The starting design is a 67-residue helical minibinder that lays its first and third helices against large ribosomal subunit protein uL16 from Burkholderia mallei.

Target sequence: MLQPKRRKYRKEQKGRNTGIATRGNAVSFGEFGLKAVGRGRLTARQIEAARRAMTRHIKRGGRIWIRIFPDKPISQKPAEVRMGNGKGNPEYYVAEIQPGKMLYEMDGVSEELAREAFRLAAAKLPLKTTFIVRQLGA

Starting binder: DEEILRILNITAQIILDNPKDPFIVYNGFKIIEELIKAVKDEENKEYIIKYARFVEIYVKEVLEDDQ

Modelled complex:
């Protein structure tokens, strides 16, 4: 045994359980959630546009929790050959979304209001979503 | 930490609704900095930091587009 379990691979051992170790796949903050069904990338502007749509709908009736954040920078790829200008290096950020990822949560509103707010939010996003109710404990 | 997360949510929404107001943005981020210092749970601390970074990214992108 050349190495003593390599510090046990404590980080890697949890990696073998990635199928269930996905954090943010359940409602944790609010009563209702908007969960991704599809796979894709959300830009910071898309994330805010959806948040804004929900906020405008519920106004001051509840709270919204963002569960996805854009942490991956994307290099600008100009459409065609613009031959050499206007091509700064503007970057934008995306969140890479896997199916089952919780995107938003909401509380302080009725289920009907939450469903409609999430429907408006989903219209701003480029992937399919589903409505989730927080599972009540006993 | 529940109150800290509730304050974060409110503060972030105010900044995101007023990204061009330097007073709101500055004071909003100051509040978030205090929340990071006050939070006890490390997972909640990471949430606050990620949220703050998202807000910062959004504000910067809005200001750059506005020229």
């Amino acid at each position: 045994m050349l190495q003593p379990k390599r510090r046990k691979y404590r980080k890697e051992q949890k990696g073998r359980n990635t199928g269930i170790a996905t954090r943010g796949n359940a409602v944790s903050f609010g009563e209702f959630g908007l969960k991704a069904v599809g796979r894709g990338r959300l830009t910071a502007r898309q994330i805010e546009a959806a948040r804004r749509a929900m906020t405008r709908h519920i106004k001051r009736g509840g709270r919204i929790w963002i569960r996805i954040f854009p942490d991956k920078p994307i290099s600008q790829k100009p459409a065609e050959v613009r031959m050499g200008n206007g091509k700064g290096n503007p970057e934008y950020y995306v969140a890479e979304i896997q199916p089952g990822k919780m995107l938003y949560e909401m509380d302080g509103v009725s289920e009907e209001l939450a469903r409609e707010a999430f429907r408006l939010a989903a219209a701003k996003l480029p992937l399919k979503t589903t409505f989730i109710v927080r599972q009540l404990g006993a | 930490d529940e109150e800290i997360l509730r304050i974060l949510n409110i503060t972030a929404q105010i900044i995101l609704d007023n990204p061009k107001d330097p007073f709101i943005v500055y004071n909003g981020f100051k509040i978030i900095e205090e929340l990071i210092k006050a939070v006890k749970d490390e997972e909640n601390k990471e949430y606050i930091i990620k949220y703050a970074r998202f807000v910062e990214i959004y504000v910067k992108e809005v200001l750059e587009d506005d020229q």

On binder helix 1, L5 rests on target F29 and W65, N9 hydrogen-bonds to the backbone of target I64, and D17 forms salt bridges with target R51 and R52. On helix 3, Y47, Y51 and F54 cover a hydrophobic patch around target I66 and F69, while E61 and D65 reach target R45. All structures and effects on binding here are computed estimates, not measurements. Each candidate is made from the baseline, the best design so far, and compared with it.

The first candidate is L5I/L16K. Binder L5 touches target F29 and W65, and L16 lies against target E48 and R51. Judged against the baseline, its predicted hold is neither firmer nor looser, so neither change is kept. I5 retains only W65, and K16 forms a salt bridge with E48 but sits near the like charge of R51. The new attraction may be offset by repulsion and lost packing.

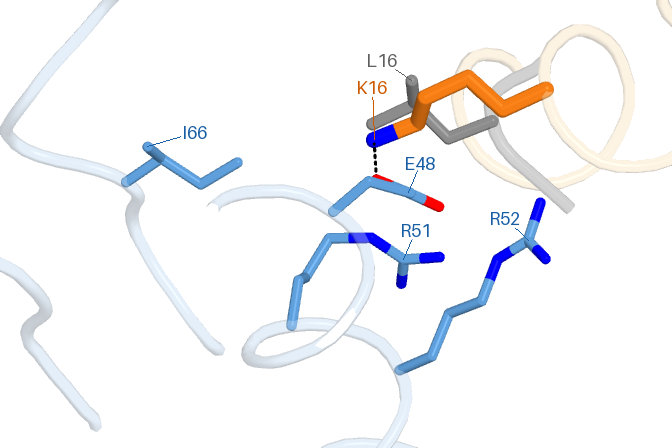
L16K beside target E48, R51, R52 and I66, with the old side chain gray, the new one orange and target residues blue. Throughout, dashed lines are the polar contacts of just the one model drawn; only those that persist from model to model count as bonds in the text.

R6D/I57Q changes an arginine that lies against the similarly charged target R63 and an isoleucine resting on target Y93. The call is that predicted binding is flat, and the baseline stays. D6 forms a salt bridge with R63, while Q57 only grazes target E91 and Y93. A gain at one site could be cancelling a loss at the other.

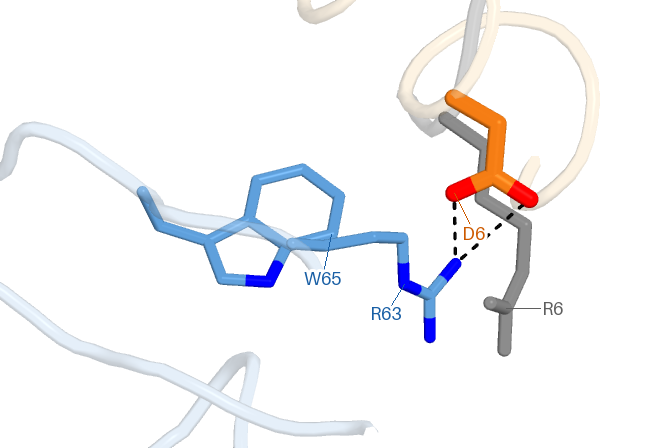
R6D beside target R63 and W65.

R6K/D17K replaces the same arginine beside target R63, along with the aspartate that pairs with target R51 and R52. With these changes, the modelled binder probably holds the target less firmly, and they are dropped. Neither lysine finds a lasting contact, the binder shifts, and its N9 loses the bond to target I64. A positive charge facing two arginines is a plausible cause, though D17K is not tested alone.

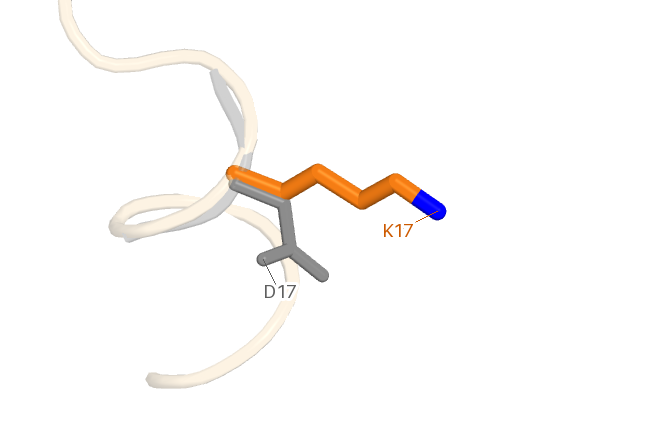
D17K, with the old binder laid onto the new pose and no target residue near enough to draw.

R6Q changes only the arginine next to target R63. As far as predicted binding goes, it is beneficial, and it enters the baseline. Q6 just brushes R63, and binder R53 gains a hydrogen bond to target Y93. Relief of charge repulsion is the likely reason. R6D removes that repulsion too, but its companion I57Q may mask the benefit.

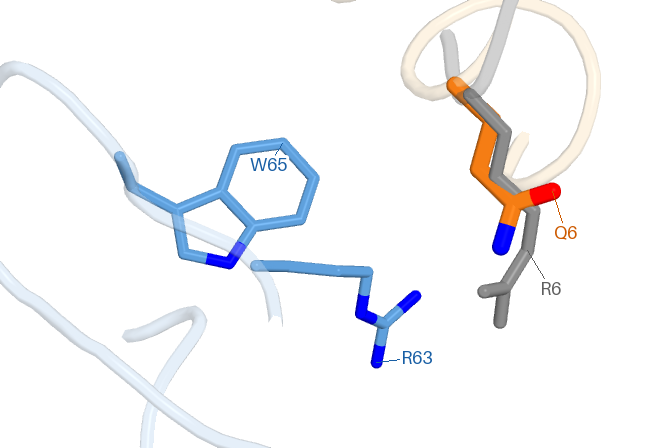
R6Q beside target R63 and W65.

L16Y puts an aromatic ring where leucine lies against target E48 and R51. For this variant, predicted binding deteriorates sharply, so L16 stays. The binder can no longer be placed on the target with confidence, leaving no reliable contacts to interpret. Tyrosine may be too bulky and rigid for a site that accommodates leucine or a flexible lysine.

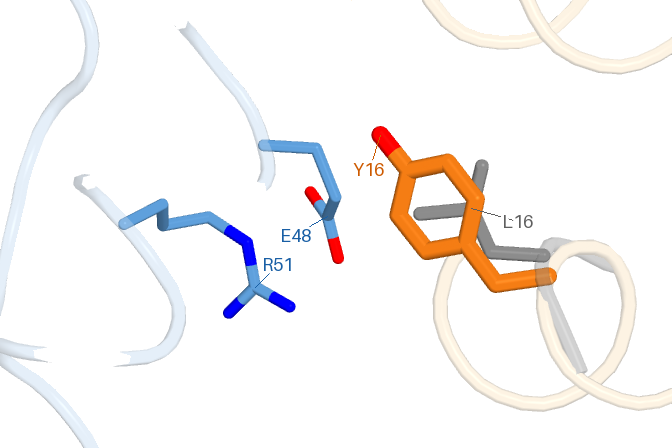
L16Y beside target E48 and R51, with the old binder laid onto the new pose.

In I7L/Q13H/Y51L, the old I7 has no regular target contact, Q13 skims target R51 and T55, and Y51 covers target I66 and F69. Judged against the baseline, the predicted hold is firmer, and all three changes carry forward. H13 nestles against target R51 and I64, hydrogen-bonding to R51 and to the I64 backbone. L7 stays off the interface, and L51 keeps the tyrosine's partners. Histidine's new contacts make it the likeliest contributor, but this candidate cannot separate the three.

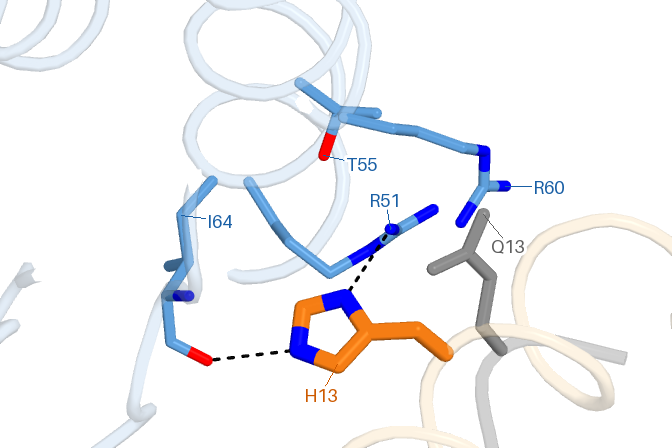
Q13H among target R51, T55, R60 and I64.

Y47F/L51Y alters two helix 3 residues. Binder Y47 touches target F29, W65 and F69 and hydrogen-bonds to the backbone of target I66, while L51 touches I66 and F69. The predicted call is that binding is flat, and the baseline stands. F47 keeps F29 and F69 but loses W65 and the hydrogen bond, and Y51 has the same partners as leucine. Binder Q6 gains contacts with target R63 and W65. The hydroxyl at 47 seems dispensable, at least in this combination.

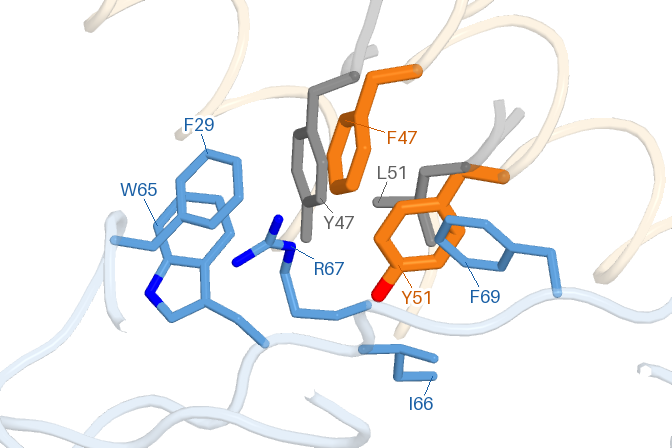
Y47F/L51Y against target F29, W65, I66, R67 and F69.

K20L/D66S changes a loop residue and one near the end of helix 3, neither in steady contact with the target. With this pair, the binder is predicted to hold the target slightly more firmly, and both join the baseline. The new side chains also stay clear of the target, so contacts do not explain the small gain.

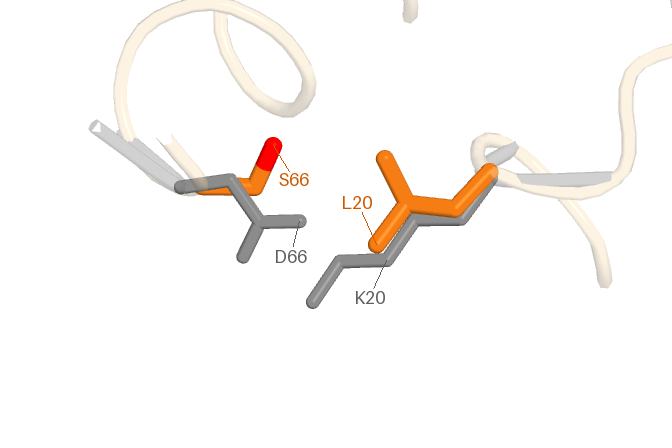
K20L/D66S, with the old binder laid onto the new pose and no target residue within drawing range.

H13N/Y47I replaces the histidine bonded to target R51 and I64 and the tyrosine lying across target F29, W65 and F69. As far as predicted binding goes, the pair is strongly detrimental and is discarded. N13 keeps both hydrogen bonds but loses the ring's packing, and binder I47 scarcely reaches target R23 and F69. Binder L5 also leaves target W65. The hydrogen bonds apparently cannot make up for lost packing on both helices.

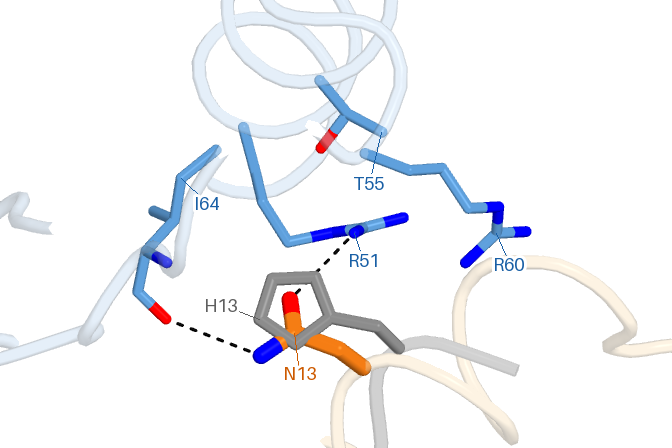
H13N among target R51, T55, R60 and I64.

Y47K puts a charged chain in place of the ring that meets target F29, W65 and F69. For this variant, binding is expected to deteriorate greatly, and Y47 is retained. K47 touches F29 and hydrogen-bonds to target N17, but gives up W65, F69 and the bond to the target I66 backbone. Binder L5, L51 and F54 each lose some packing as well. Lysine is probably a poor cover for this aromatic patch.

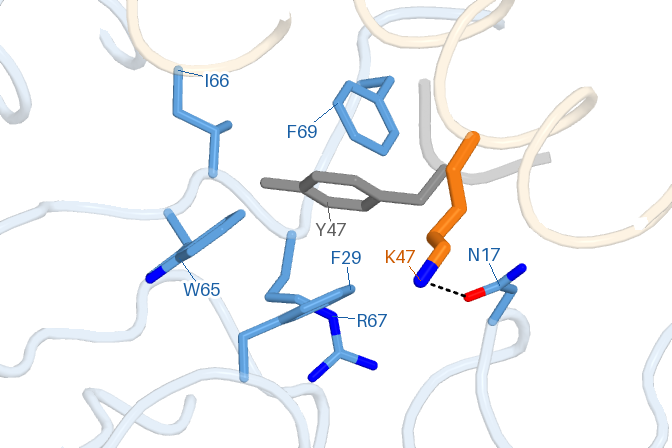
Y47K among target N17, F29, W65, I66, R67 and F69.

Y47I now comes alone, taking the same ring away from target F29, W65 and F69. Judged against the baseline, the predicted hold is looser, and the change is set aside. Binder I47 reaches only F69, while L5 loses target W65 and L51 loses target I66. Since phenylalanine is tolerated alongside L51Y, the site appears to need the breadth of a ring as well as hydrophobicity. The loss is smaller than with H13N/Y47I, suggesting that H13N has its own cost.

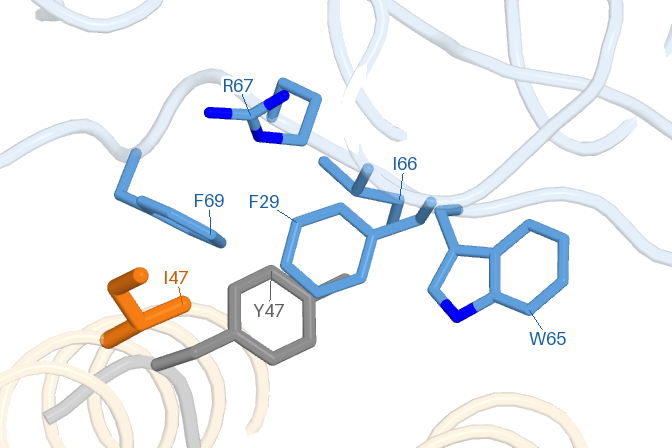
Y47I against target F29, W65, I66, R67 and F69.

Y58K replaces a tyrosine that leans on target R45 and E48 and hydrogen-bonds to target R52. Here the call is flat for predicted binding, so Y58 remains. K58 lies along target A44 and E48 without the R52 bond, and binder K50 gains a salt bridge to target E12. These charged surroundings seem to accept lysine more readily than the aromatic patch around binder position 47 does.

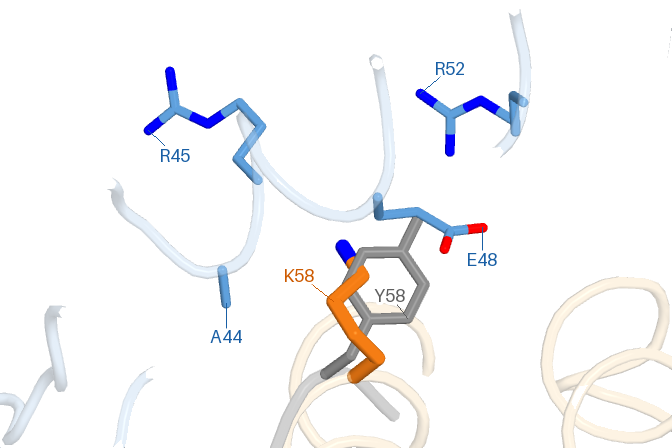
Y58K beside target A44, R45, E48 and R52.

L8A/E56M changes residues on helices 1 and 3 that have no sustained contact with the target. With them, the modelled binder holds the target more firmly, and this becomes the baseline. Neither A8 nor M56 joins the interface. Binder L16 gains a backbone hydrogen bond to target R52, while L51 loses target I66. The helices may settle a little differently, but the contacts offer no clear explanation.

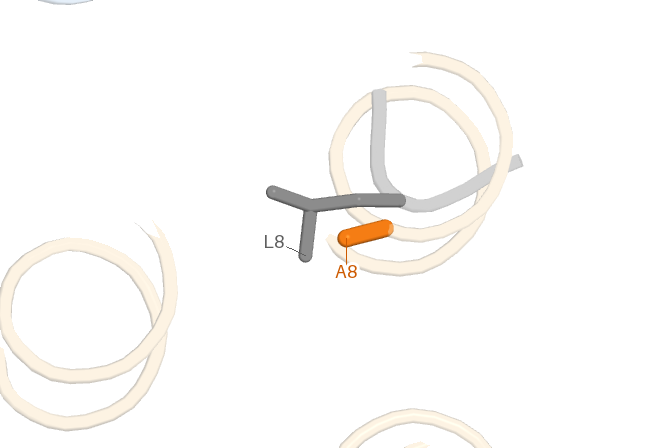
L8A, with no target residue close enough to draw.

H13N on its own replaces the ring that both packs against and hydrogen-bonds to target R51 and I64. For predicted binding it is detrimental, and H13 stays. N13 keeps only the hydrogen bond to R51. This supports the idea that histidine's value lies in combining polar bonds with a flat surface that fits between the target's helix and strand.

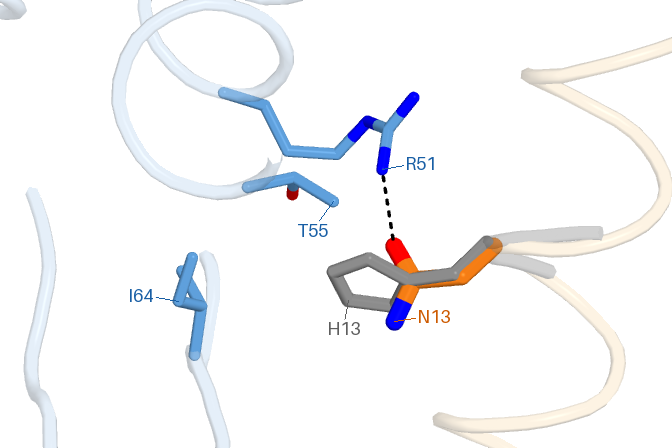
H13N beside target R51, T55 and I64.

Y26E/D41G changes a helix 2 residue and a loop residue, both without a regular target partner. For this variant, predicted binding persists essentially unchanged, and the pair is not adopted. E26 and G41 remain off the interface. Binder E61 and Q67 gain hydrogen bonds to target Y93 and K87, and L16 loses its bond to target R52, with no evident net effect.

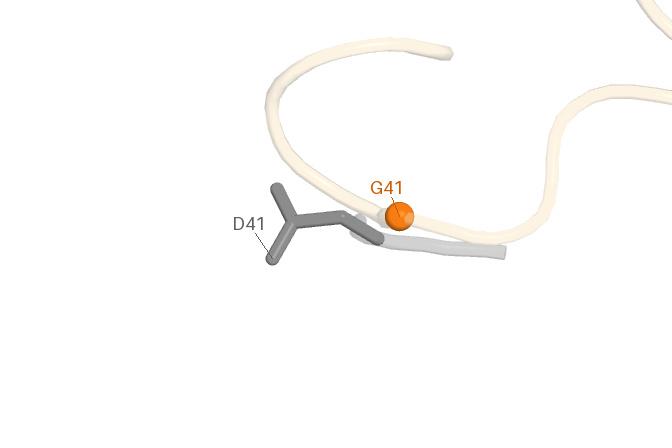
D41G, with no target residue near enough to show.

In Q6L/L7S, the old Q6 hydrogen-bonds to target R63 and touches target W65, while L7 has no steady partner. Judged against the baseline, the computed hold is about the same, so neither change carries forward. L6 rests on R63 and W65, and S7 stays out of contact. Nonpolar packing may stand in for the hydrogen bond, consistent with R6Q helping mainly by removing a positive charge.

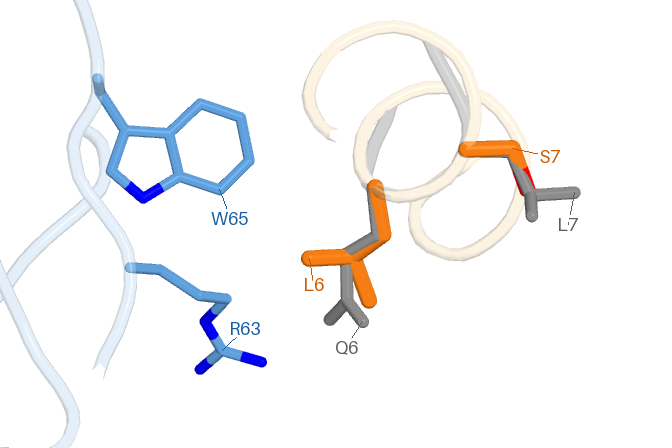
Q6L/L7S beside target R63 and W65.

H13D puts an acid in place of the histidine that spans target R51 and I64. The call is that predicted binding is down, and the baseline is kept. D13 forms a salt bridge with R51 but loses the packing and the I64 backbone bond. Binder Q6 and N9 also lose their hydrogen bonds to target R63 and I64. As with asparagine, the smaller side chain seems unable to replace the ring, even with a complementary charge.

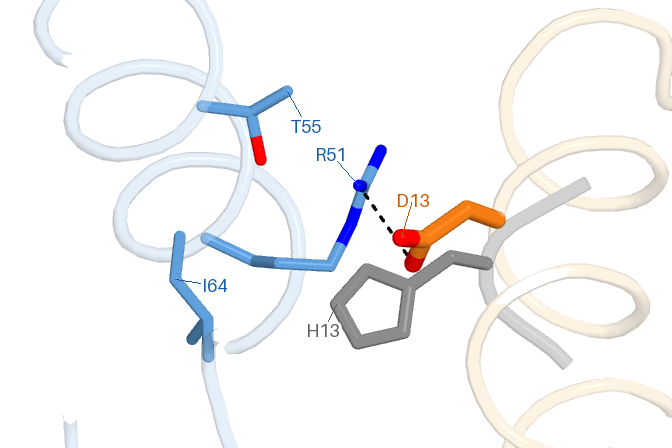
H13D beside target R51, T55 and I64.

The best design overall is the baseline reached with L8A/E56M, which carries R6Q/I7L/L8A/Q13H/K20L/Y51L/E56M/D66S. It is predicted to bind far better than the starting design, and its interface is modelled with confidence.

Final binder: DEEILQLANITAHIILDNPLDPFIVYNGFKIIEELIKAVKDEENKEYIIKLARFVMIYVKEVLEDSQ

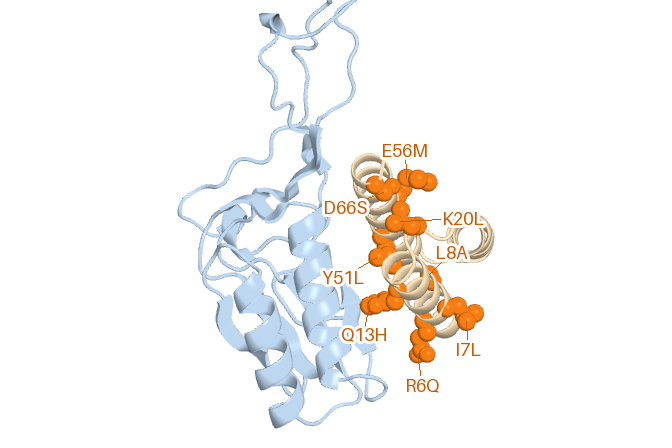
The whole final complex, with the target pale blue, the binder pale orange and side chains that differ from the start as orange spheres.

The predictions favor a binder that covers the target's hydrophobic patch and hydrogen-bonds to the adjoining strand backbone. The clearest preferences are an aromatic ring at binder position 47, over target F29 and F69, and histidine at 13, between target R51 and I64. An uncharged residue suits position 6 beside target R63, and leucine suits 16. Positions 51 and 58 appear more forgiving. Binder L5 and D17 add packing and salt bridges, though neither is changed alone. Binder N9, E61, D65 and the broadly packed F54 also carry the interface in the model, but are never varied.

The predictions argue against lysine or isoleucine at binder position 47, asparagine or aspartate at 13, tyrosine at 16 and, less certainly, positive charges at 6 and 17 facing the target's arginines. A new salt bridge is not enough to improve predicted binding in the candidates that also give up packing, whereas changes away from the interface can help for reasons the contacts do not reveal.